Reading a nanobody interface on a lysine-lined groove of CcdA

The surface at issue is a mixed one. Lysines (Lys25, Lys69, Lys73) carry positive charge on long, greasy stems, acids (Asp65, Glu66) sit close by, and between them lie oily side chains such as Ile22, Phe28, Phe63 and Ile70. A binder has to cover the oily parts without stranding the charges and polar groups around them. The target is the cytochrome c biogenesis protein CcdA from Pseudomonadota, possibly a single domain of it. The binder is a nanobody, which reaches the target through its three CDR loops. Residues are numbered sequentially along each chain, not by an antibody scheme.

Every structure and every effect on binding described here comes from a prediction model, not from a laboratory test.

Target sequence: MKFIVIETTYPNLQQAKNLAEILLKNKFAACVQFQKIESTYVWEGKIENSHEILVSIKTISSFFDEIEKIIKKHHSYETPQIIATVINQGSKDYLEWVEKSLA

Starting nanobody: QVQLVESGGGLVQAGGSLRLSCVVSGSDLGFVTLGWYRQAPGKQRELVAAIYPAGRTTYVDSVKGRFTISKDNAKKTVYLQMNSLKPEDTADYFCNLRGVLDTDIDVWGQGTQVTVSS

The predicted pose of the binder on its target:
Amino acid sequence: MKFIVIETTYPNLQQAKNLAEILLKNKFAACVQFQKIESTYVWEGKIENSHEILVSIKTISSFFDEIEKIIKKHHSYETPQIIATVINQGSKDYLEWVEKSLA
Amino acid sequence: QVQLVESGGGLVQAGGSLRLSCVVSGSDLGFVTLGWYRQAPGKQRELVAAIYPAGRTTYVDSVKGRFTISKDNAKKTVYLQMNSLKPEDTADYFCNLRGVLDTDIDVWGQGTQVTVSS
């Protein structure tokens, strides 16, 4: 079992909060955090810039597929960012809380 | 209307096996959590096992290694394979369907009795 952070993005806070509500109600995530970000990327040969909400999801590795399935269902982007970073270290009490918060 | 029908319960000697089935009508299984719960006389209903939309499973500690939950999306059926049965597994077993995208969906079957004799 590994603790992970899954990251995805949404165009606005309301869509990000909708995802968070589904994940928390089902106990697929312990905590969902939001950040306002600016993104720069290449699209159709042109450098684009956009404002987005970065969503950080605290969970464990066995929930990745469940969360990916939900994000793909409830995302306006055709190919949404869905990546996981392993939490190499965390305080014991916090990681225990994360595990206890999950289904 | 979503309906759940359990079958496969019965009387079995300790150490034996049973397979419970729960047939779902009125819903596909794409975005539902399916569970088996049990209730012994005079006790509260407890979760035994659950299977989530993408196939993750969870089990109560007392059945780990003995029970296996699975589903067949095409047959709209969830199963509980119960091996190495013990007298303390004696209970009414209930199938549950809970909507993942719509948590107001929460449906129970009528139950099937499992009796494990010593």
């Amino acid at each position: 079992m590994k603790f992970i952070v899954i990251e995805t993005t949404y165009p606005n806070l309301q869509q990000a909060k909708n995802l968070a509500e589904i994940l928390l109600k089902n106990k697929f995530a312990a905590c969902v955090q939001f950040q306002k970000i600016e993104s720069t990327y290449v699209w159709e040969g042109k450098i684009e810039n956009s404002h987005e909400i970065l969503v950080s999801i605290k969970t464990i590795s066995s929930f990745f597929d469940e969360i990916e399935k939900i994000i793909k269902k409830h995302h306006s982007y055709e190919t949404p960012q869905i990546i996981a970073t392993v939490i190499n270290q965390g305080s014991k009490d916090y990681l225990e809380w994360v595990e206890k918060s999950l289904a | 209307q979503v309906q759940l029908v359990e079958s496969g319960g019965g009387l079995v000697q300790a150490g034996g096996s049973l397979r419970l089935s729960c047939v779902v009508s009125g819903s596909d299984l794409g975005f539902v959590t399916l569970g088996w719960y049990r209730q012994a006389p005079g006790k509260q209903r407890e979760l035994v096992a659950a299977i989530y939309p993408a196939g993750r499973t969870t089990y109560v500690d007392s059945v780990k290694g003995r029970f296996t939950i699975s589903k067949d999306n095409a047959k709209k059926t969830v199963y509980l394979q119960m091996n190495s049965l013990k007298p303390e597994d004696t209970a009414d077993y209930f199938c549950n369907l809970r909507g993942v995208l719509d948590t107001d969906i929460d449906v129970w079957g009528q139950g099937t009795q499992v009796t494990v004799s010593s």

In the starting model, CDR1 offers Phe31 to the target's Lys69 and Lys73. CDR2 surrounds the target's Glu66 with Tyr52, Ala54, Gly55 and Arg56, while Pro53 rests on Lys69. CDR3 brings Val100 to Asn26 and Ile70, Leu101 to Lys73 and His74, and Thr103 to Lys25. This design is the first running best.

Problem: The first candidate puts phenylalanine in place of Leu101 in CDR3. The leucine lies against the target's Lys73 and His74. Does a larger, aromatic side chain help here?

Solution: The candidate is expected to bind about as well as the running best, which stays unchanged. Phe101 keeps Lys73 and His74 and also reaches the target's Ile22 and Ile70, but the binder's Val100 loses its packing against Asn26. The added oily contact may simply be offset by that loss.

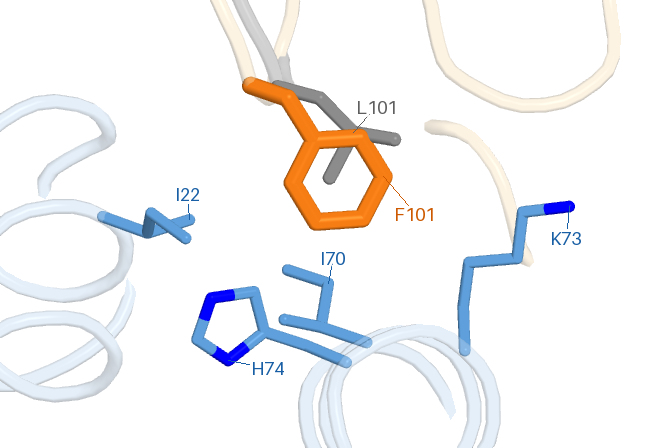
Phenylalanine in place of Leu101, with the old side chain in gray, the new one in orange, and the target's Ile22, Ile70, Lys73 and His74 in blue. Dashes in these pictures mark polar contacts in a single prediction; the description keeps to bonds found in a majority of the models.

Problem: The next swap is serine in place of Arg56 in CDR2. The arginine side chain hydrogen-bonds to the target's Ser62 and to the backbone of Ala103, and lies against Ser62, Phe63 and Glu66. Its own backbone also hydrogen-bonds to Glu66. What happens when this long, charged side chain becomes a short polar one?

Solution: This candidate is expected to be a stronger binder, and it becomes the running best. Ser56 keeps the backbone hydrogen bond to Glu66, and its side chain hydrogen-bonds to Glu66 and to the backbone of Ser62. The binder's Tyr52 now also touches Phe63. A plausible reading is that a small hydroxyl meets the polar needs here while taking up less room.

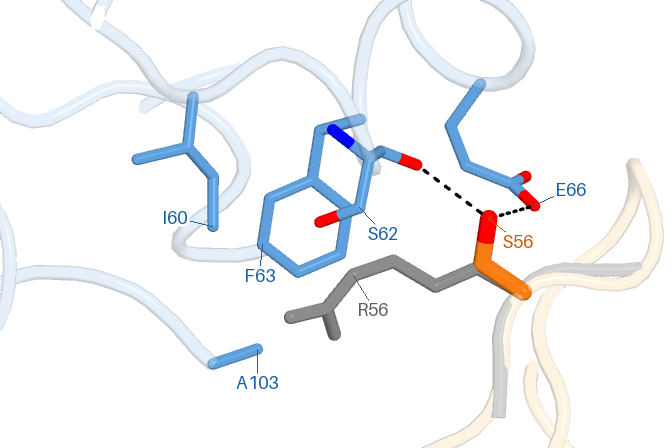
Serine in place of Arg56, shown with the target's Ile60, Ser62, Phe63, Glu66 and Ala103.

Problem: With Ser56 in place, threonine goes in for Ala54, also in CDR2. The alanine nestles against the target's Asp65 and Glu66, and its backbone hydrogen-bonds to Glu66. Is there room for a slightly larger, polar side chain?

Solution: The candidate is expected to be a much weaker binder, so Ala54 stays. Thr54 holds no lasting contact with the target, and the backbone hydrogen bonds from Gly55 and Ser56 to Glu66 vanish, as does the bond from the Ser56 side chain to Ser62. The extra bulk probably does not fit where alanine sat close to the helix.

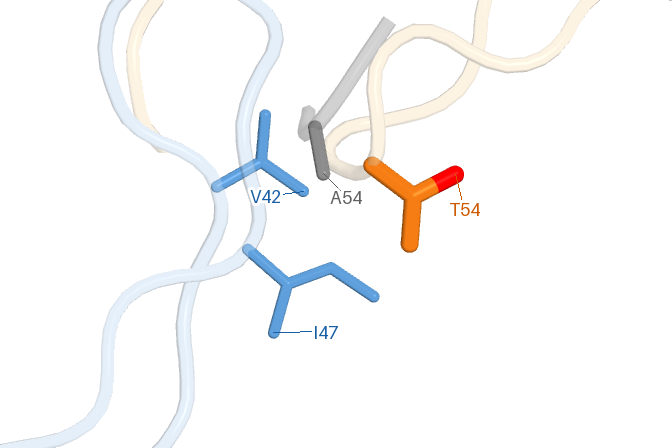
Threonine in place of Ala54, with the old binder laid onto the new pose and the target's Val42 and Ile47 drawn.

Problem: In CDR3, leucine takes the place of Gly99. The glycine only grazes the target's Asn26, beside the better-anchored Val100. Could an oily side chain gain something here?

Solution: Relative to the running best, this is expected to be a much weaker binder, and the swap is dropped. The model finds no placement it can trust, so there are no new contacts to interpret. Glycine is the smallest and most flexible residue, and the loop may depend on one of those properties.

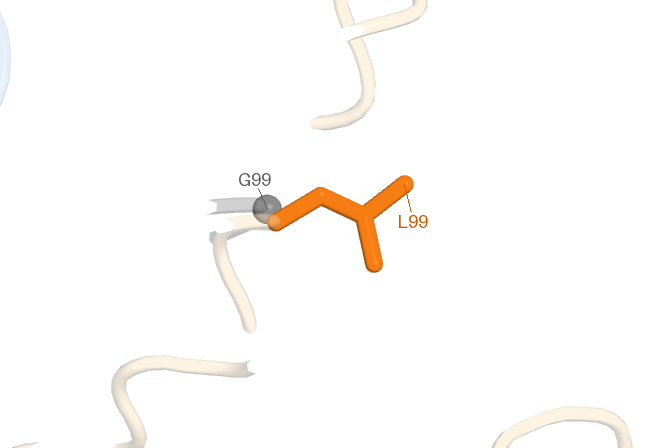
Leucine in place of Gly99, with the variant laid onto the earlier design's pose and no target residue close enough to be drawn.

Problem: The next candidate has glycine in place of Phe31 in CDR1. The phenylalanine ring lies on the target's Lys69 and Lys73. How much rests on that ring?

Solution: A great deal, by this prediction: the candidate is expected to be a much weaker binder, and Phe31 is kept. Gly31 makes no lasting contact, and Tyr52 in CDR2 also loses its touch on the target's Ala103. The likely cause is the loss of the side chain that covered the lysine stems.

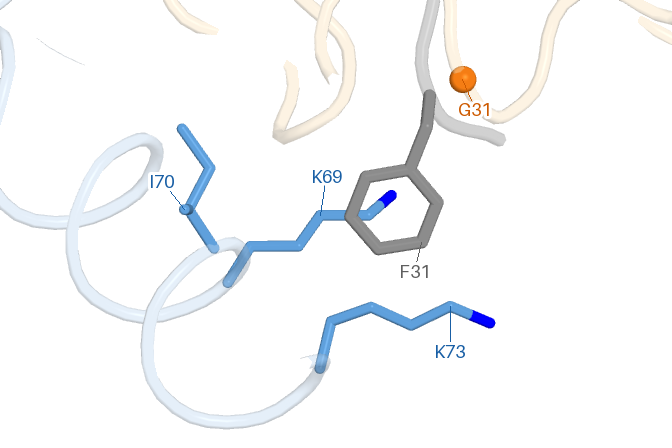
Glycine in place of Phe31, shown with the target's Lys69, Ile70 and Lys73.

Problem: Now leucine replaces Val100 in CDR3. The valine packs against the target's Asn26 and Ile70, and its backbone hydrogen-bonds to Asn26. Does one more carbon improve the packing?

Solution: No gain is predicted; the candidate is expected to bind far less well than the running best, which keeps Val100. Leu100 retains the backbone hydrogen bond and the packing on Ile70, and it picks up Phe28, yet it gives up its packing on Asn26, and Tyr52 loses Ala103. The pocket may be too snug for the longer side chain, though the contacts alone hardly account for so large a drop.

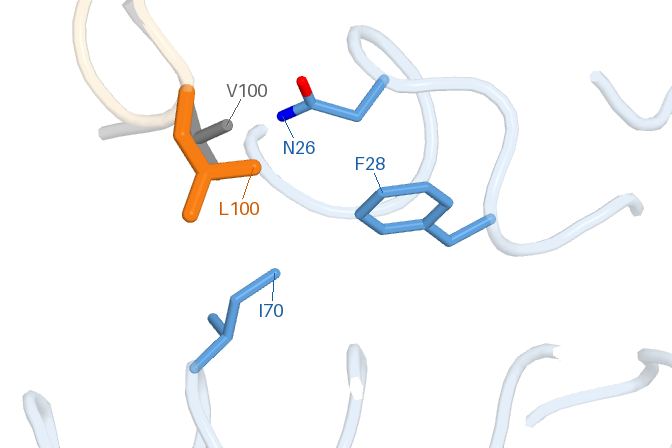
Leucine in place of Val100, shown with the target's Asn26, Phe28 and Ile70.

Problem: Back in CDR1, glutamate stands in place of Gly30. The glycine sits near the target's Lys69 but scarcely meets it. What might a negative charge do there?

Solution: The candidate is expected to be a stronger binder and becomes the running best, now carrying both Glu30 and Ser56. Glu30 forms a salt bridge with Lys69. Opposite charges attract, and this is the likely source of the predicted gain.

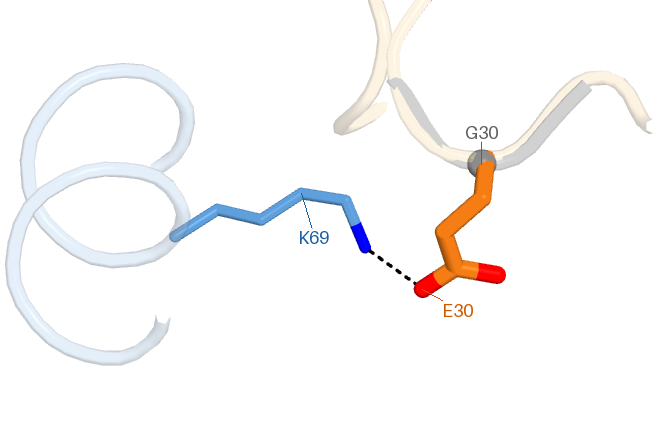
Glutamate in place of Gly30, shown with the target's Lys69.

Problem: Position 31 comes up again, this time with isoleucine in place of Phe31. The ring still lies over the target's Lys69 and Lys73. Can a branched, oily side chain without a ring do the same work?

Solution: The prediction says it cannot: this is expected to be a much weaker binder, and the phenylalanine remains. Ile31 makes only slight contact with Lys73, and Leu101 in CDR3 loses its own packing there. Since isoleucine is also oily, the size and flatness of the aromatic ring probably matter as well as its greasiness.

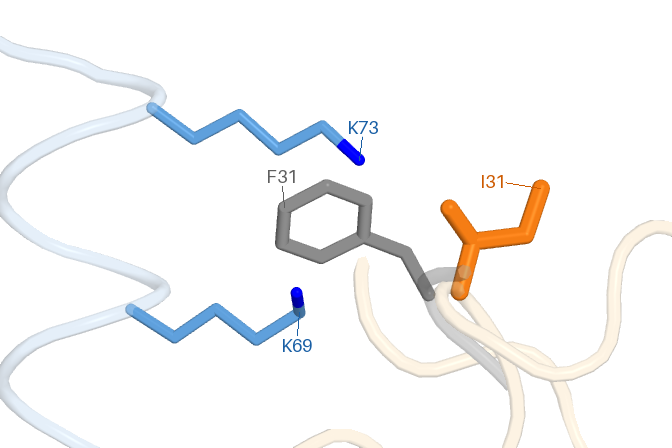
Isoleucine in place of Phe31, shown with the target's Lys69 and Lys73.

Problem: In CDR2, alanine goes in for Pro53. The proline rests on the target's Lys69, the same lysine that Glu30 now holds. Is this small contact dispensable?

Solution: Apparently not, for the candidate is expected to be a much weaker binder and is set aside. Ala53 has no lasting contact and the whole binding pose shifts. The salt bridge from Glu30 to Lys69 is lost, along with Leu101's contact with Ile22 and Thr103's with Lys25. Proline's rigidity may help hold the loop in shape, beyond the contact it makes itself.

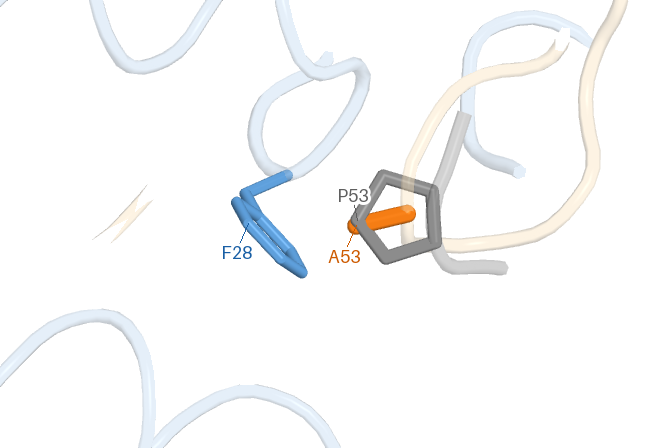
Alanine in place of Pro53, with the old binder laid onto the new pose and the target's Phe28 drawn.

Problem: A further candidate places serine in place of Phe31, which packs on the target's Lys69 and Lys73. Would a small polar group suit these charged neighbors?

Solution: The swap is expected to make a much weaker binder, and the running best stands. Ser31 has no steady partner on the target, and the neighboring Glu30 loses its salt bridge with Lys69. Serine is probably too short to cover the lysine stems as the ring does.

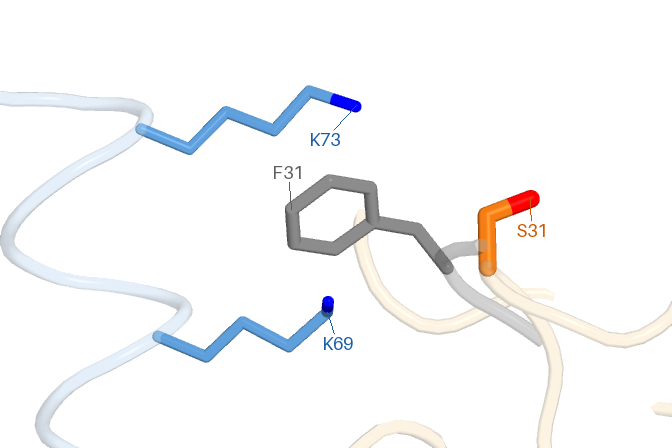
Serine in place of Phe31, shown with the target's Lys69 and Lys73.

Problem: Glutamate is next in place of Phe31. The ring touches Lys69 and Lys73 without offering either a charge. Might a second acid beside Glu30 do better?

Solution: The candidate is expected to be a weaker binder, though the predicted loss is less severe than with glycine, isoleucine or serine here. Phe31 stays. Glu31 does form a salt bridge with Lys73, but Glu30 lets go of Lys69, Tyr52 loses Ala103 and Leu101 loses Lys73. The new charge pair seems not to repay what the ring and its neighbors provided.

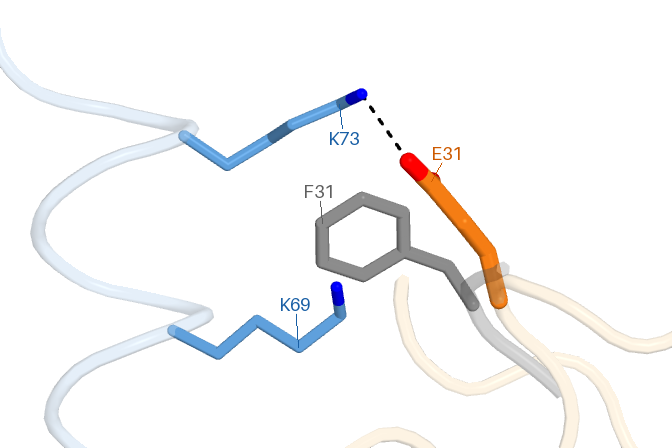
Glutamate in place of Phe31, shown with the target's Lys69 and Lys73.

Problem: Attention moves to CDR2, with threonine in place of Tyr52. The tyrosine lies across the target's Phe28, Phe63, Glu66 and Ala103. Can a much smaller side chain hold this spot?

Solution: This is expected to be a much weaker binder, so Tyr52 is retained. The model offers no reliable pose, and thus no new contacts to read. Threonine is likely too small to span the oily patch the tyrosine covered.

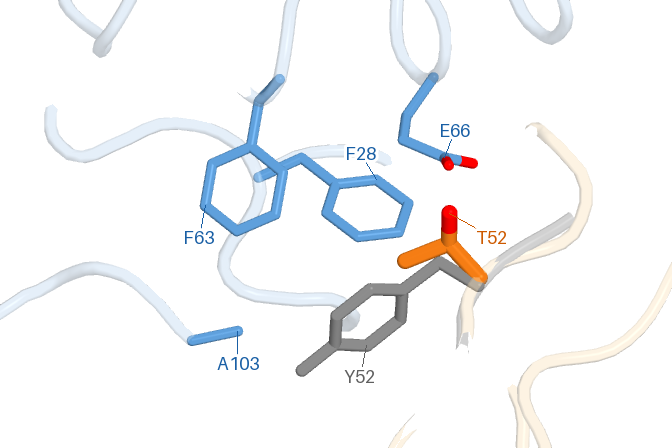
Threonine in place of Tyr52, with the variant laid onto the earlier design's pose and the target's Phe28, Phe63, Glu66 and Ala103 drawn.

Problem: The same residue is swapped again, with aspartate in place of Tyr52. Its neighbors on the target are still Phe28, Phe63, Glu66 and Ala103. How does a short acid fare among them?

Solution: Again the candidate is expected to bind far more weakly than the running best, which is unchanged. No dependable pose emerges. Aspartate lacks the ring, and its negative charge would probably be unwelcome near Glu66 and the phenylalanines.

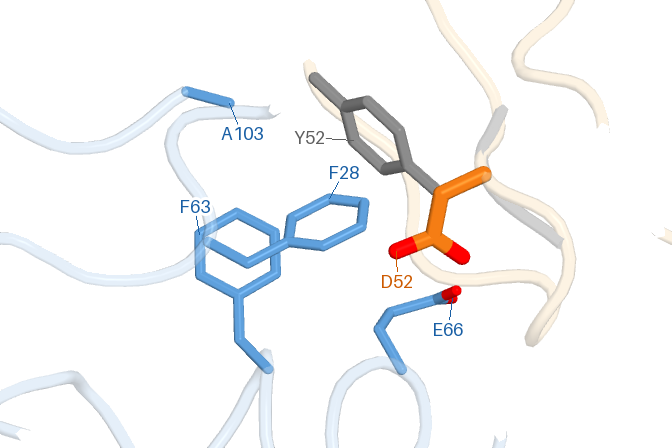
Aspartate in place of Tyr52, with the variant laid onto the earlier design's pose and the target's Phe28, Phe63, Glu66 and Ala103 drawn.

Problem: Phenylalanine in place of Leu101 returns, now alongside Glu30 and Ser56. In this setting the leucine already touches the target's Ile22 as well as Lys73 and His74. Does the new background change the answer?

Solution: The candidate is expected to be neither a stronger nor a weaker binder to any clear degree, and Leu101 is kept. Phe101 holds Ile22 and Lys73 and gains Ile70, but gives up His74. One oily contact seems to be traded for another of similar worth.

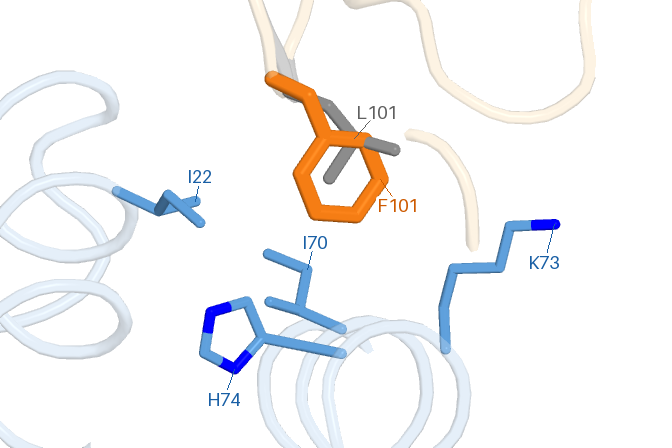
Phenylalanine in place of Leu101 in the later background, shown with the target's Ile22, Ile70, Lys73 and His74.

Problem: Alanine now takes the place of Val100. The valine packs on the target's Asn26 and Ile70 while its backbone hydrogen-bonds to Asn26. If leucine is one step larger, what does a step smaller bring?

Solution: It is expected to bring a much weaker binder, and Val100 remains. The model reaches no trustworthy pose, so the contacts cannot say why. Alanine may leave too little side chain to fill the space beside Ile70.

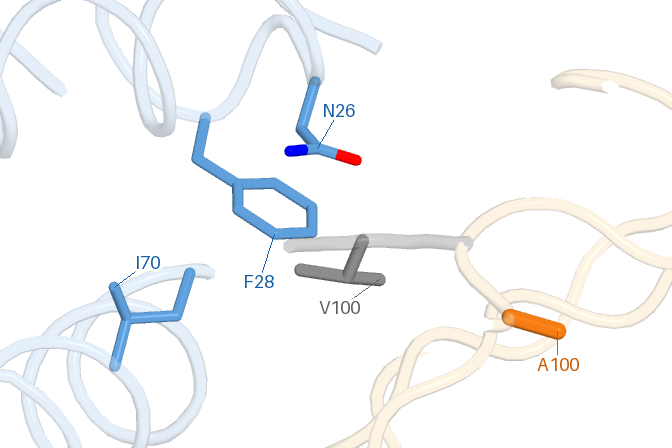
Alanine in place of Val100, with the variant laid onto the earlier design's pose and the target's Asn26, Phe28 and Ile70 drawn.

Problem: Serine goes in for Leu101, which packs on the target's Ile22, Lys73 and His74. Can a small hydroxyl replace an oily side chain here?

Solution: The running best holds, as this candidate is expected to be a much weaker binder. No convincing pose is found. Serine is both smaller and more polar than leucine, and so is probably a poor match for Ile22 and the stem of Lys73.

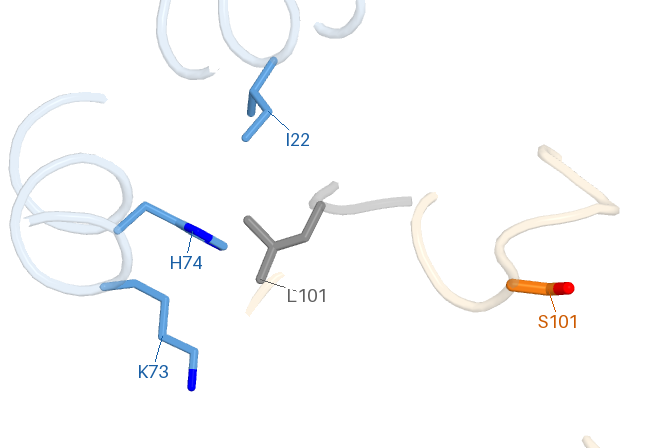
Serine in place of Leu101, with the variant laid onto the earlier design's pose and the target's Ile22, Lys73 and His74 drawn.

Problem: Finally, tyrosine stands in place of Gly55 in CDR2. The glycine's backbone hydrogen-bonds to the target's Glu66. Does a large side chain disturb that bond, or add to it?

Solution: Neither, it seems: the candidate is expected to be level with the running best, and Gly55 stays. Tyr55 keeps the same backbone hydrogen bond, and its ring adds no contact with the target. That probably explains why so large a swap changes so little.

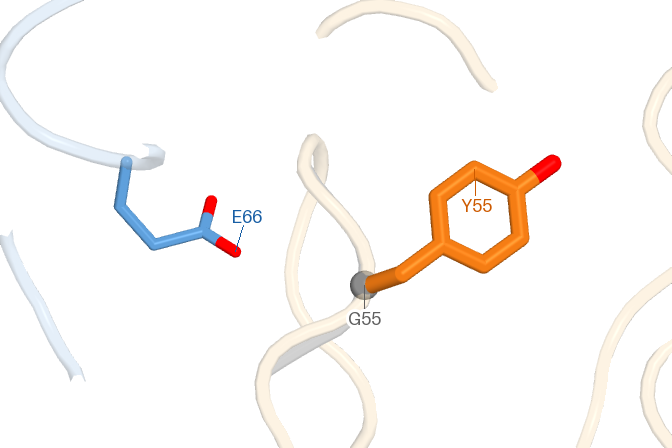
Tyrosine in place of Gly55, shown with the target's Glu66.

The overall best is therefore the design with glutamate in place of Gly30 and serine in place of Arg56. It is expected to be a much stronger binder than the starting nanobody.

Final nanobody: QVQLVESGGGLVQAGGSLRLSCVVSGSDLEFVTLGWYRQAPGKQRELVAAIYPAGSTTYVDSVKGRFTISKDNAKKTVYLQMNSLKPEDTADYFCNLRGVLDTDIDVWGQGTQVTVSS

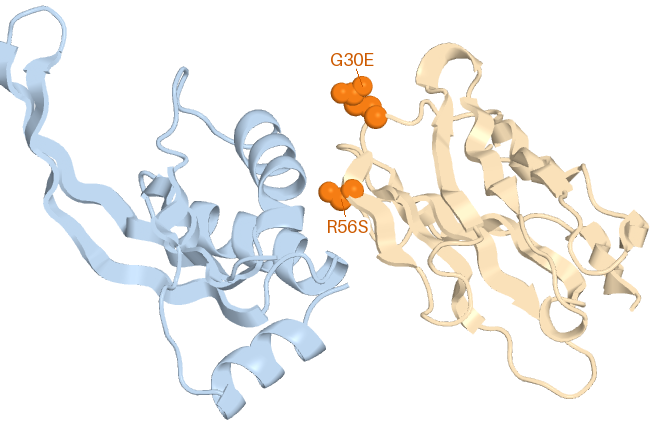
The whole final complex, with the target in pale blue, the binder in pale orange, and the side chains that differ from the start as orange spheres.

What does this target want from a binder? The predictions favor an aromatic ring at position 31, lying over the stems of the target's Lys69 and Lys73. Glycine, serine, isoleucine and glutamate all fall short there, so neither oiliness nor charge alone is enough. The place for an acid is next door at position 30, where glutamate pairs with Lys69.

In CDR2, the predictions favor keeping Tyr52 across Phe28, Phe63, Glu66 and Ala103, since the small or charged replacements tried there fare badly. They also favor proline at 53 and alanine at 54, where the one alternative tried at each is much worse. Position 56 suits a short hydroxyl side chain that can hydrogen-bond near Glu66 and Ser62, in preference to a long arginine. Position 55 is more tolerant, provided its backbone still bonds to Glu66.

In CDR3, valine at 100 appears closely matched to its space beside Asn26 and Ile70, as both a larger and a smaller side chain are predicted to cost a great deal. Position 101 wants a sizeable oily side chain: leucine and phenylalanine serve about equally, while serine does not. Gly99 is best left alone, though only leucine has been tried there and the reason for its failure is unclear.

The things to avoid, then, are extra bulk at 54 and 99, lost bulk at 31, 52, 100 and 101, and an acid that takes the place of a ring.